How does a small helical protein grip a surface that is part oil and part charge? The target is a TF-B3 domain-containing protein from wheat, Triticum aestivum. The site combines β-strands bearing phenylalanine and isoleucine with neighboring loops, acidic and basic side chains, and backbone groups available for hydrogen bonding. A binder has to cover the nonpolar parts while accommodating the polar ones.

Target sequence: MASLEGFEFFEIVIKKSCSRQRLPDKFAKMLAGREPQKVKLREAGSRSRRLWDVSMVFDGEGHMYLGPGWEHFARAHDLKLGHFLVFRYDCDAMFTVKMFDNTMCCMYY

Starting binder, an 87-residue minibinder: GRREYSPRVLAYLKLAYVLLAFRGYSLDEVIEILASMRPGEVRDEYQRILEENEAEEVSARGGEALSDPEYLERLLRAVRSIEEAFQ

A model of the two together, with the target as the first chain:
């Protein structure tokens, strides 16, 4: 049985990422049959306990995305073209997100 | 916990991502490209590729490849070698 605990992946921010964020097909396959409808996001290393509710959705080709709710997270963190994201999937449908700006500094709030 | 990435390693990871996502290279080809570049060129090349492709859909290939532990380890080992060559 494959474990999803601590599964980590990388994404970049582009213009088309403002409304939804593509998730890797490998991650989606590992989740198959156990897909949560919603996940929670938190900032890596943040002292804030804020959690962001984001829906998981699929397109007509079966690709998995972070959909409704993602834009609020992205805007709250002022994610811009070329920023780099490191996602880690944790227990209980939680993603921890580490964000790096174009100066390669980690963006923590 | 979590893996920590130095700013220089991150620069290489970002460039590797866009080469995989926008240029259709294999991981082996990406490693060869990175090894052929001076460290000062990495950020500029990343920005150039990003700007050339800002209107295009990002393929999943960058995220897929870098989420594979074996491929990530190969990439990180290559980056470490490149860094040592410039020390």
């Amino acid at each position: 049985m494959a474990s999803l605990e601590g599964f980590e992946f990388f994404e970049i921010v582009i213009k088309k990422s403002c409304s939804r964020q593509r998730l890797p097909d490998k991650f989606a396959k590992m989740l198959a049959g156990r897909e949560p409808q919603k996940v929670k996001l938190r900032e890596a290393g943040s002292r804030s306990r804020r959690l962001w509710d984001v829906s998981m959705v699929f397109d007509g080709e079966g690709h998995m995305y972070l959909g409704p709710g993602w834009e609020h997270f992205a805007r709250a963190h002022d994610l811009k073209l070329g920023h780099f994201l490191v996602f880690r999937y944790d227990c209980d449908a939680m993603f921890t997100v580490k964000m790096f700006d174009n100066t390669m500094c980690c963006m923590y709030y | 916990g979590r893996r920590e990435y130095s700013p220089r390693v991150l620069a290489y990871l970002k460039l590797a991502y866009v080469l995989l996502a926008f240029r259709g290279y294999s991981l082996d080809e990406v490693i060869e490209i990175l090894a052929s570049m001076r460290p000062g060129e990495v950020r500029d090349e990343y920005q150039r590729i990003l700007e050339e492709n800002e209107a295009e859909e990002v393929s999943a290939r960058g995220g897929e490849a870098l989420s594979d532990p074996e491929y990530l380890e190969r990439l990180l080992r290559a980056v470490r070698s490149i860094e040592e060559a410039f020390q």

All structures and binding effects here are computed, and only experiments could confirm them. Every variant carries mutations in the binder and is compared with the baseline, the best design up to that point.

What happens when D68E lengthens an acidic side chain in a binder loop?

Prediction: Affinity falls. Asp68 only grazes the target's Lys26, whereas Glu68 forms a salt bridge with it. Elsewhere, binder Phe22 loses its packing against target Ile12. That loss may contribute, and a new charge pair evidently does not guarantee a net gain.

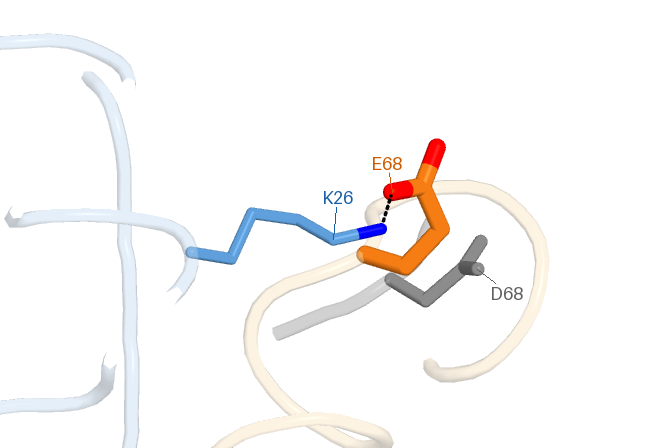
D68E beside the target's Lys26, with the old side chain in gray, the new one in orange and target residues in blue. The close-ups each come from a single predicted structure, whose polar contacts are dashed; the text follows the consensus of the predictions, so the two can differ.

How does the binder respond to E54N/S67K, in a loop and helix 4 respectively?

Prediction: Affinity drops. In the baseline, Glu54 rests against the target's Leu81 and Ser67 against its Phe7. The variant has no reliable binding pose, so its contacts cannot be read, and neither mutation can be singled out.

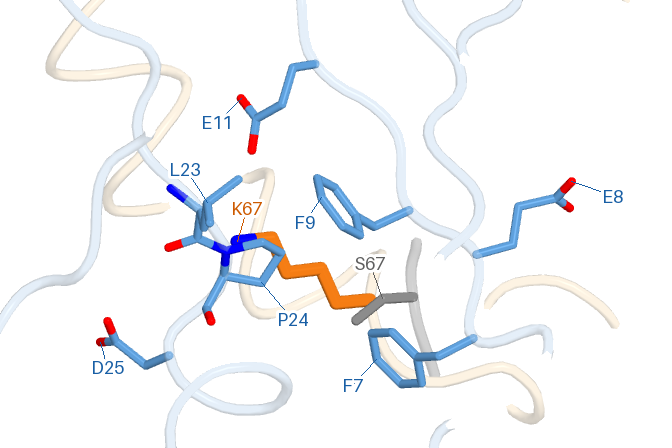
S67K near the target's Phe7, Glu8, Phe9, Pro24 and Asp25, with the variant superimposed on the baseline pose.

What does K14A do in helix 1?

Prediction: Affinity rises. Lys14 lies against the target's Phe84; alanine keeps that contact and adds Met104. Binder Pro7 and Tyr46 also gain Met104, and Arg43 gains target Thr103, although Tyr17 loses target Phe10 and Phe22 loses target Ile12. A methyl group probably suits this nonpolar patch better than a long, charged chain. K14A joins the baseline.

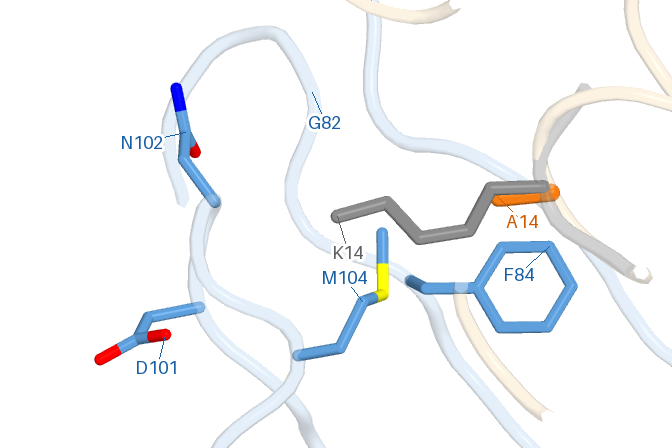
K14A with the target's Gly82, Phe84, Asn102 and Met104.

What follows from E57N/E64S, which removes acids from a loop and helix 4?

Prediction: Affinity stays about level. Glu57 only brushes the target's Ile14 and Lys16, and Asn57 has no lasting contact. Glu64 packs against target Pro24 and Asp25 and hydrogen bonds to the backbone of Asp25 and Lys26; serine keeps only Pro24. Relief from repulsion with Asp25, or new packing of binder Glu54 against target Lys16, may offset the loss. The baseline stands.

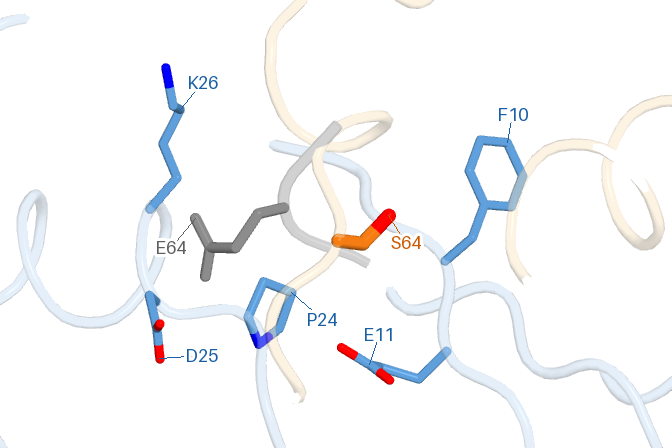
E64S facing the target's Pro24, Asp25 and Lys26.

What if E54G removes a loop side chain altogether?

Prediction: There is little change in affinity. Glu54 packs against the target's Leu81, which glycine scarcely reaches. This contact seems to be worth little, and the baseline keeps its glutamate.

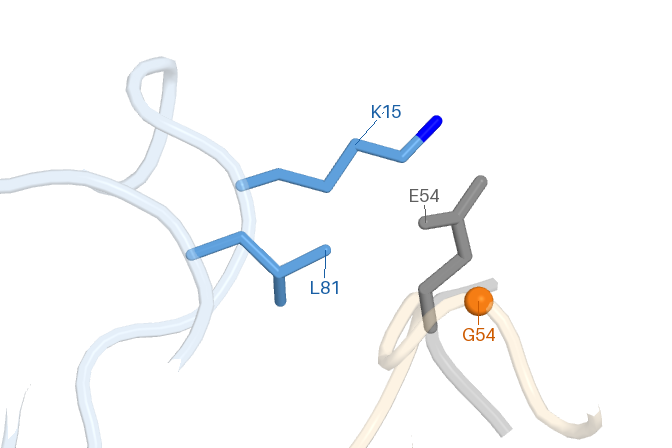
E54G near the target's Lys15 and Leu81.

How does Q47T fare in helix 3?

Prediction: Affinity holds steady. Gln47 makes only a glancing contact with the target's Asn102, and the shorter threonine has no consistent partner. Binder Glu57 picks up packing against target Lys16, with no evident net benefit. The mutation is not kept.

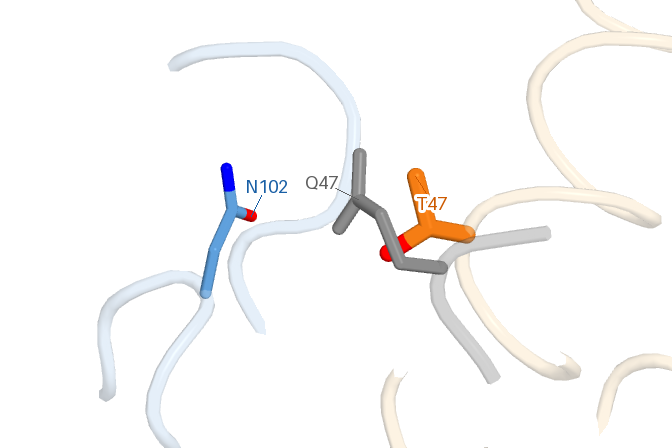
Q47T beside the target's Asn102.

What comes of R2E, a charge reversal near the binder's N-terminus?

Prediction: Affinity is essentially unchanged. Arg2 just skims the target's Arg88, so an acid might seem a natural partner, but Glu2 settles on no target residue. Binder Arg3 gains a hydrogen bond to target Lys98 involving backbone. The tail may be too mobile to hold a charge pair, and Arg2 stays.

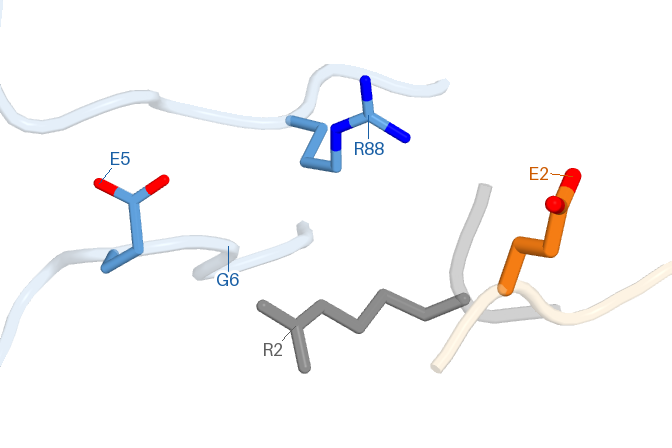
R2E with the target's Glu5, Gly6 and Arg88.

And E54P, which restricts the loop's backbone?

Prediction: Affinity again barely moves. Proline gives up the contact with target Leu81, and binder Pro7 loses target Met104. Since both glycine and proline are tolerated, position 54 appears undemanding. That casts suspicion on S67K in the earlier pair, though neither of those mutations is tested alone. The baseline is retained.

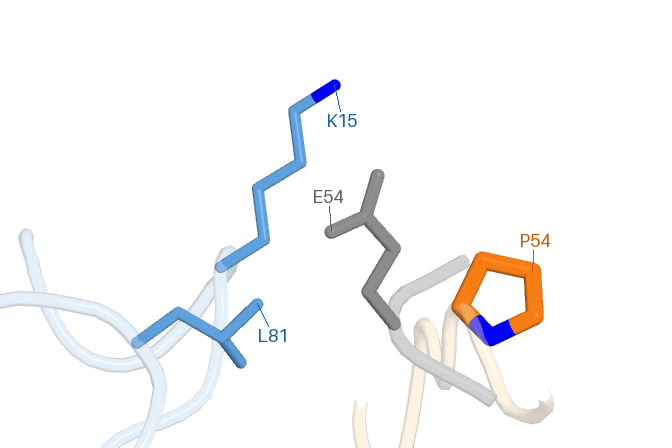
E54P near the target's Lys15 and Leu81.

What is the effect of V18E in helix 1?

Prediction: Affinity falls sharply. Val18 hardly touches the target's Ile12, and the variant yields no trustworthy pose, so contacts do not explain the size of the loss. A charge here might be costly to bury, or might disturb packing between the binder's own helices.

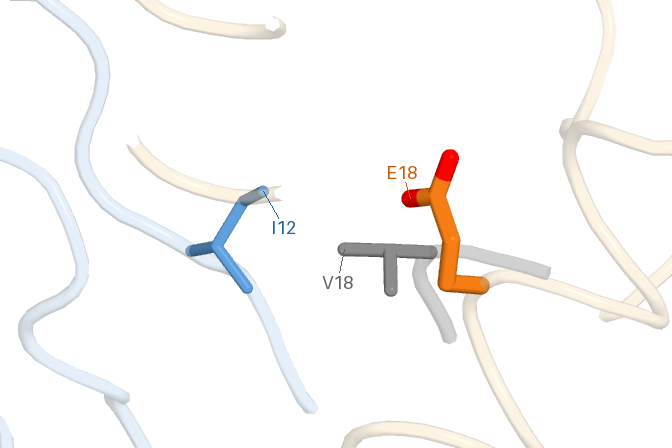
V18E near the target's Ile12, with the variant superimposed on the baseline pose.

What about Q47R/L72Q, in helices 3 and 5?

Prediction: Affinity remains much the same. Arg47, like threonine before it, finds no regular partner. Leu72 packs against the target's Phe10; glutamine keeps that contact, adds Phe9 and hydrogen bonds to the Phe10 backbone. Meanwhile binder Tyr5 trades target Phe10 for Val86, among other shifts. Gains and losses may cancel, and neither mutation is carried forward.

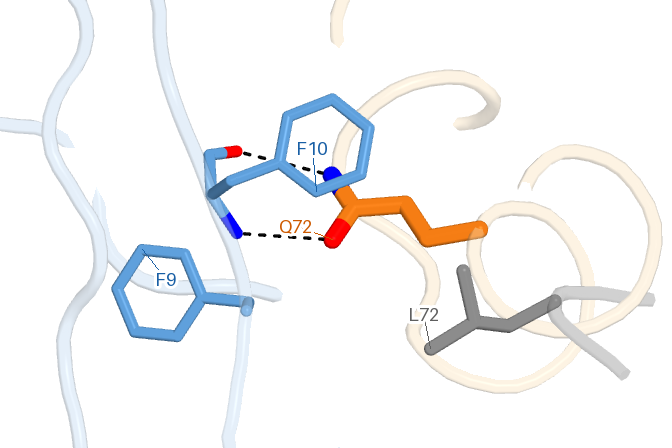
L72Q against the target's Phe9 and Phe10.

What happens when L10A shortens a nonpolar side chain in helix 1?

Prediction: Affinity rises. Leu10 touches the target's Phe84, Phe100 and Met104, while alanine touches only Phe100. However, binder Tyr5 gains packing against target Glu8 and Val86, and Arg3 forms a salt bridge with Glu8, though Pro7 loses Met104. Less bulk plausibly lets the helix and the preceding loop settle more comfortably. The baseline now carries L10A/K14A.

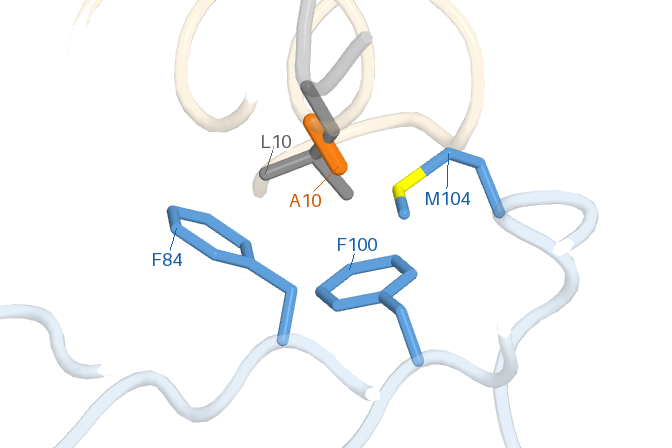
L10A facing the target's Phe84, Phe100 and Met104.

How does an aromatic ring, introduced by L72F, suit helix 5?

Prediction: The ring lowers affinity. Leucine and phenylalanine both pack against the target's Phe10, so the contacts offer no explanation. Given that glutamine is tolerated in the earlier pair, a bulky, rigid ring may simply fit less well than a flexible chain.

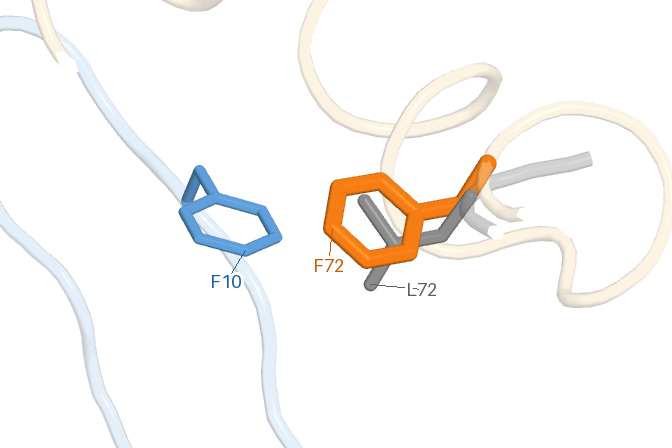
L72F beside the target's Phe10.

What does Y17N do to helix 1?

Prediction: Affinity falls. Tyr17 spans the target's Phe10, Glu11, Ile12 and Phe84 and hydrogen bonds to Glu11. Asparagine retains only the Ile12 contact. It apparently lacks both the ring's broad surface and the reach needed for that hydrogen bond.

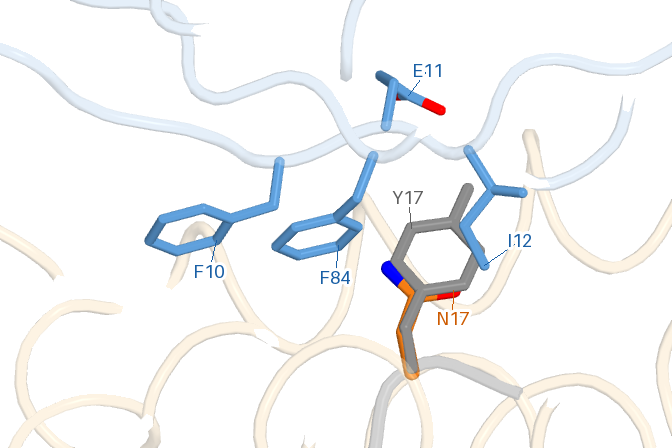
Y17N with the target's Phe10, Glu11, Ile12 and Phe84.

What if E64V puts a branched, nonpolar residue in helix 4?

Prediction: Affinity declines. Valine escapes the repulsion from target Asp25 but holds none of glutamate's contacts with Pro24, Asp25 and Lys26. Binder Ser67 also loses target Pro24, and the salt bridge from Arg3 to target Glu8 disappears. Valine's side chain cannot hydrogen bond, which probably matters at this polar spot.

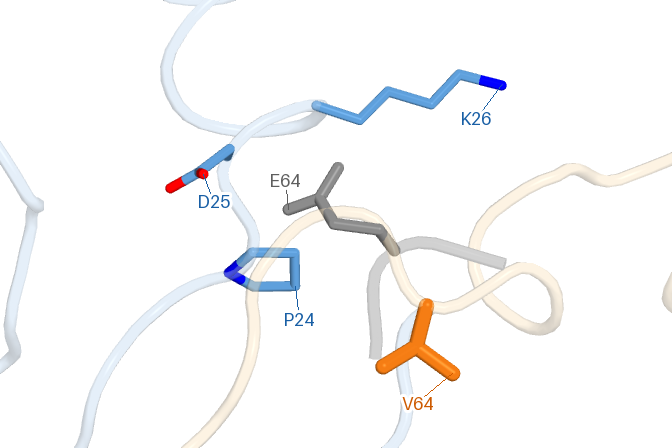
E64V near the target's Pro24, Asp25 and Lys26.

And the longer side chain of E64M?

Prediction: Here too, affinity falls. Methionine reaches the target's Asp25 but loses Pro24 and both backbone hydrogen bonds. Serine also lacks those bonds, yet is tolerated alongside E57N on an earlier baseline. The cost may therefore lie partly in placing a nonpolar group against a polar surface.

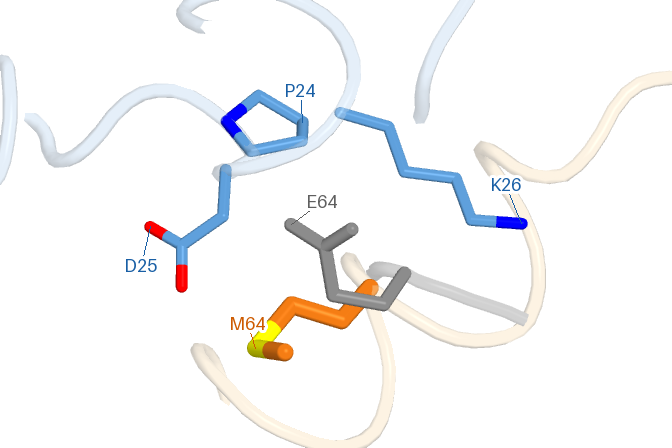
E64M near the target's Pro24, Asp25 and Lys26.

What follows from S6L, in the loop leading into helix 1?

Prediction: Affinity goes down. Ser6 barely meets the target's Phe100, whereas leucine packs against Phe84, Phe100 and Met104 and forms a backbone-to-backbone hydrogen bond with Met104. But the pose shifts: the binder's tail gains contacts with target Cys105 and Cys106, while Arg3 and Tyr5 lose their hold on target Glu8. The added bulk seems to push the binder into a less favorable seat.

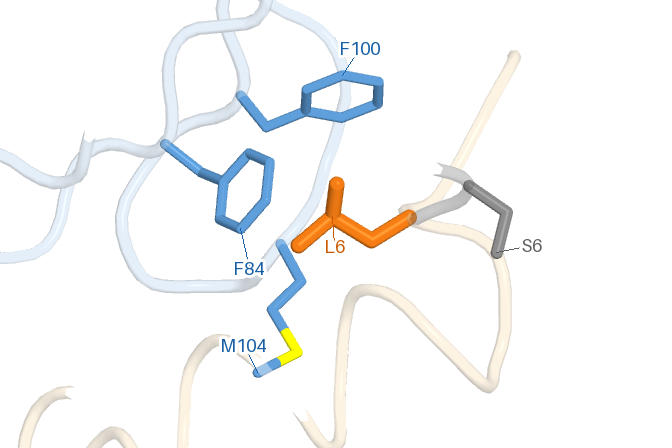
S6L with the target's Phe84, Phe100 and Met104, with the baseline binder superimposed on the new pose.

How does V58A/G63S play out, in a loop and the helix 4 that follows it?

Prediction: Affinity rises. Val58 packs against the target's Ile14, which alanine only grazes. Gly63 scarcely contacts the target, but serine hydrogen bonds to its Glu11 and the backbone of its Phe10. Binder Glu57 gains packing and a salt bridge with target Lys16, while Arg3 loses its bridge to target Glu8. The serine hydroxyl is an appealing explanation, but the two mutations are not tested separately. Both enter the baseline.

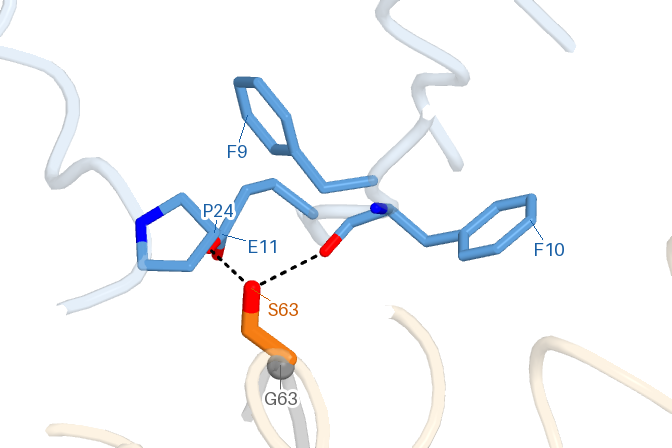
G63S with the target's Phe9, Phe10, Glu11 and Pro24.

The best design overall is thus L10A/K14A/V58A/G63S. Its predicted affinity is far above that of the starting binder, and its interface is modelled with confidence.

Final binder: GRREYSPRVAAYLALAYVLLAFRGYSLDEVIEILASMRPGEVRDEYQRILEENEAEEASARGSEALSDPEYLERLLRAVRSIEEAFQ

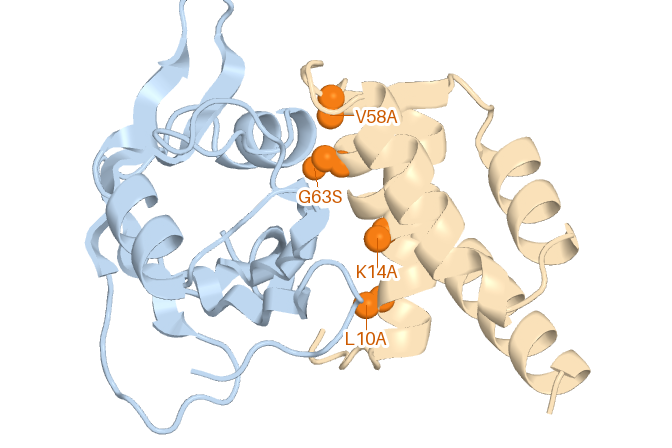
The final complex, with the target in pale blue, the binder in pale orange and the side chains that differ from the start as orange spheres.

So what does this target want from a binder? Over its Phe84, Phe100 and Met104, the predictions favor small nonpolar side chains, with alanine at binder positions 10 and 14. They favor tyrosine at 17, covering target Phe10 and Ile12 while hydrogen bonding to Glu11. Binder Tyr5, Leu13, Leu66 and Leu72 also surround target Phe10, and Arg43 and Tyr46 combine packing on target Met104 with hydrogen bonds to nearby backbone, although of these only Leu72 is varied.

Along the polar parts of the site, the predictions favor glutamate at binder position 64, facing the backbone of target Asp25 and Lys26, and serine at 63 together with alanine at 58. Positions 2, 47 and 54 look permissive. The changes to avoid, as modelled, are leucine at 6, asparagine at 17, glutamate at 18 or 68, nonpolar residues at 64, phenylalanine at 72 and the E54N/S67K pair.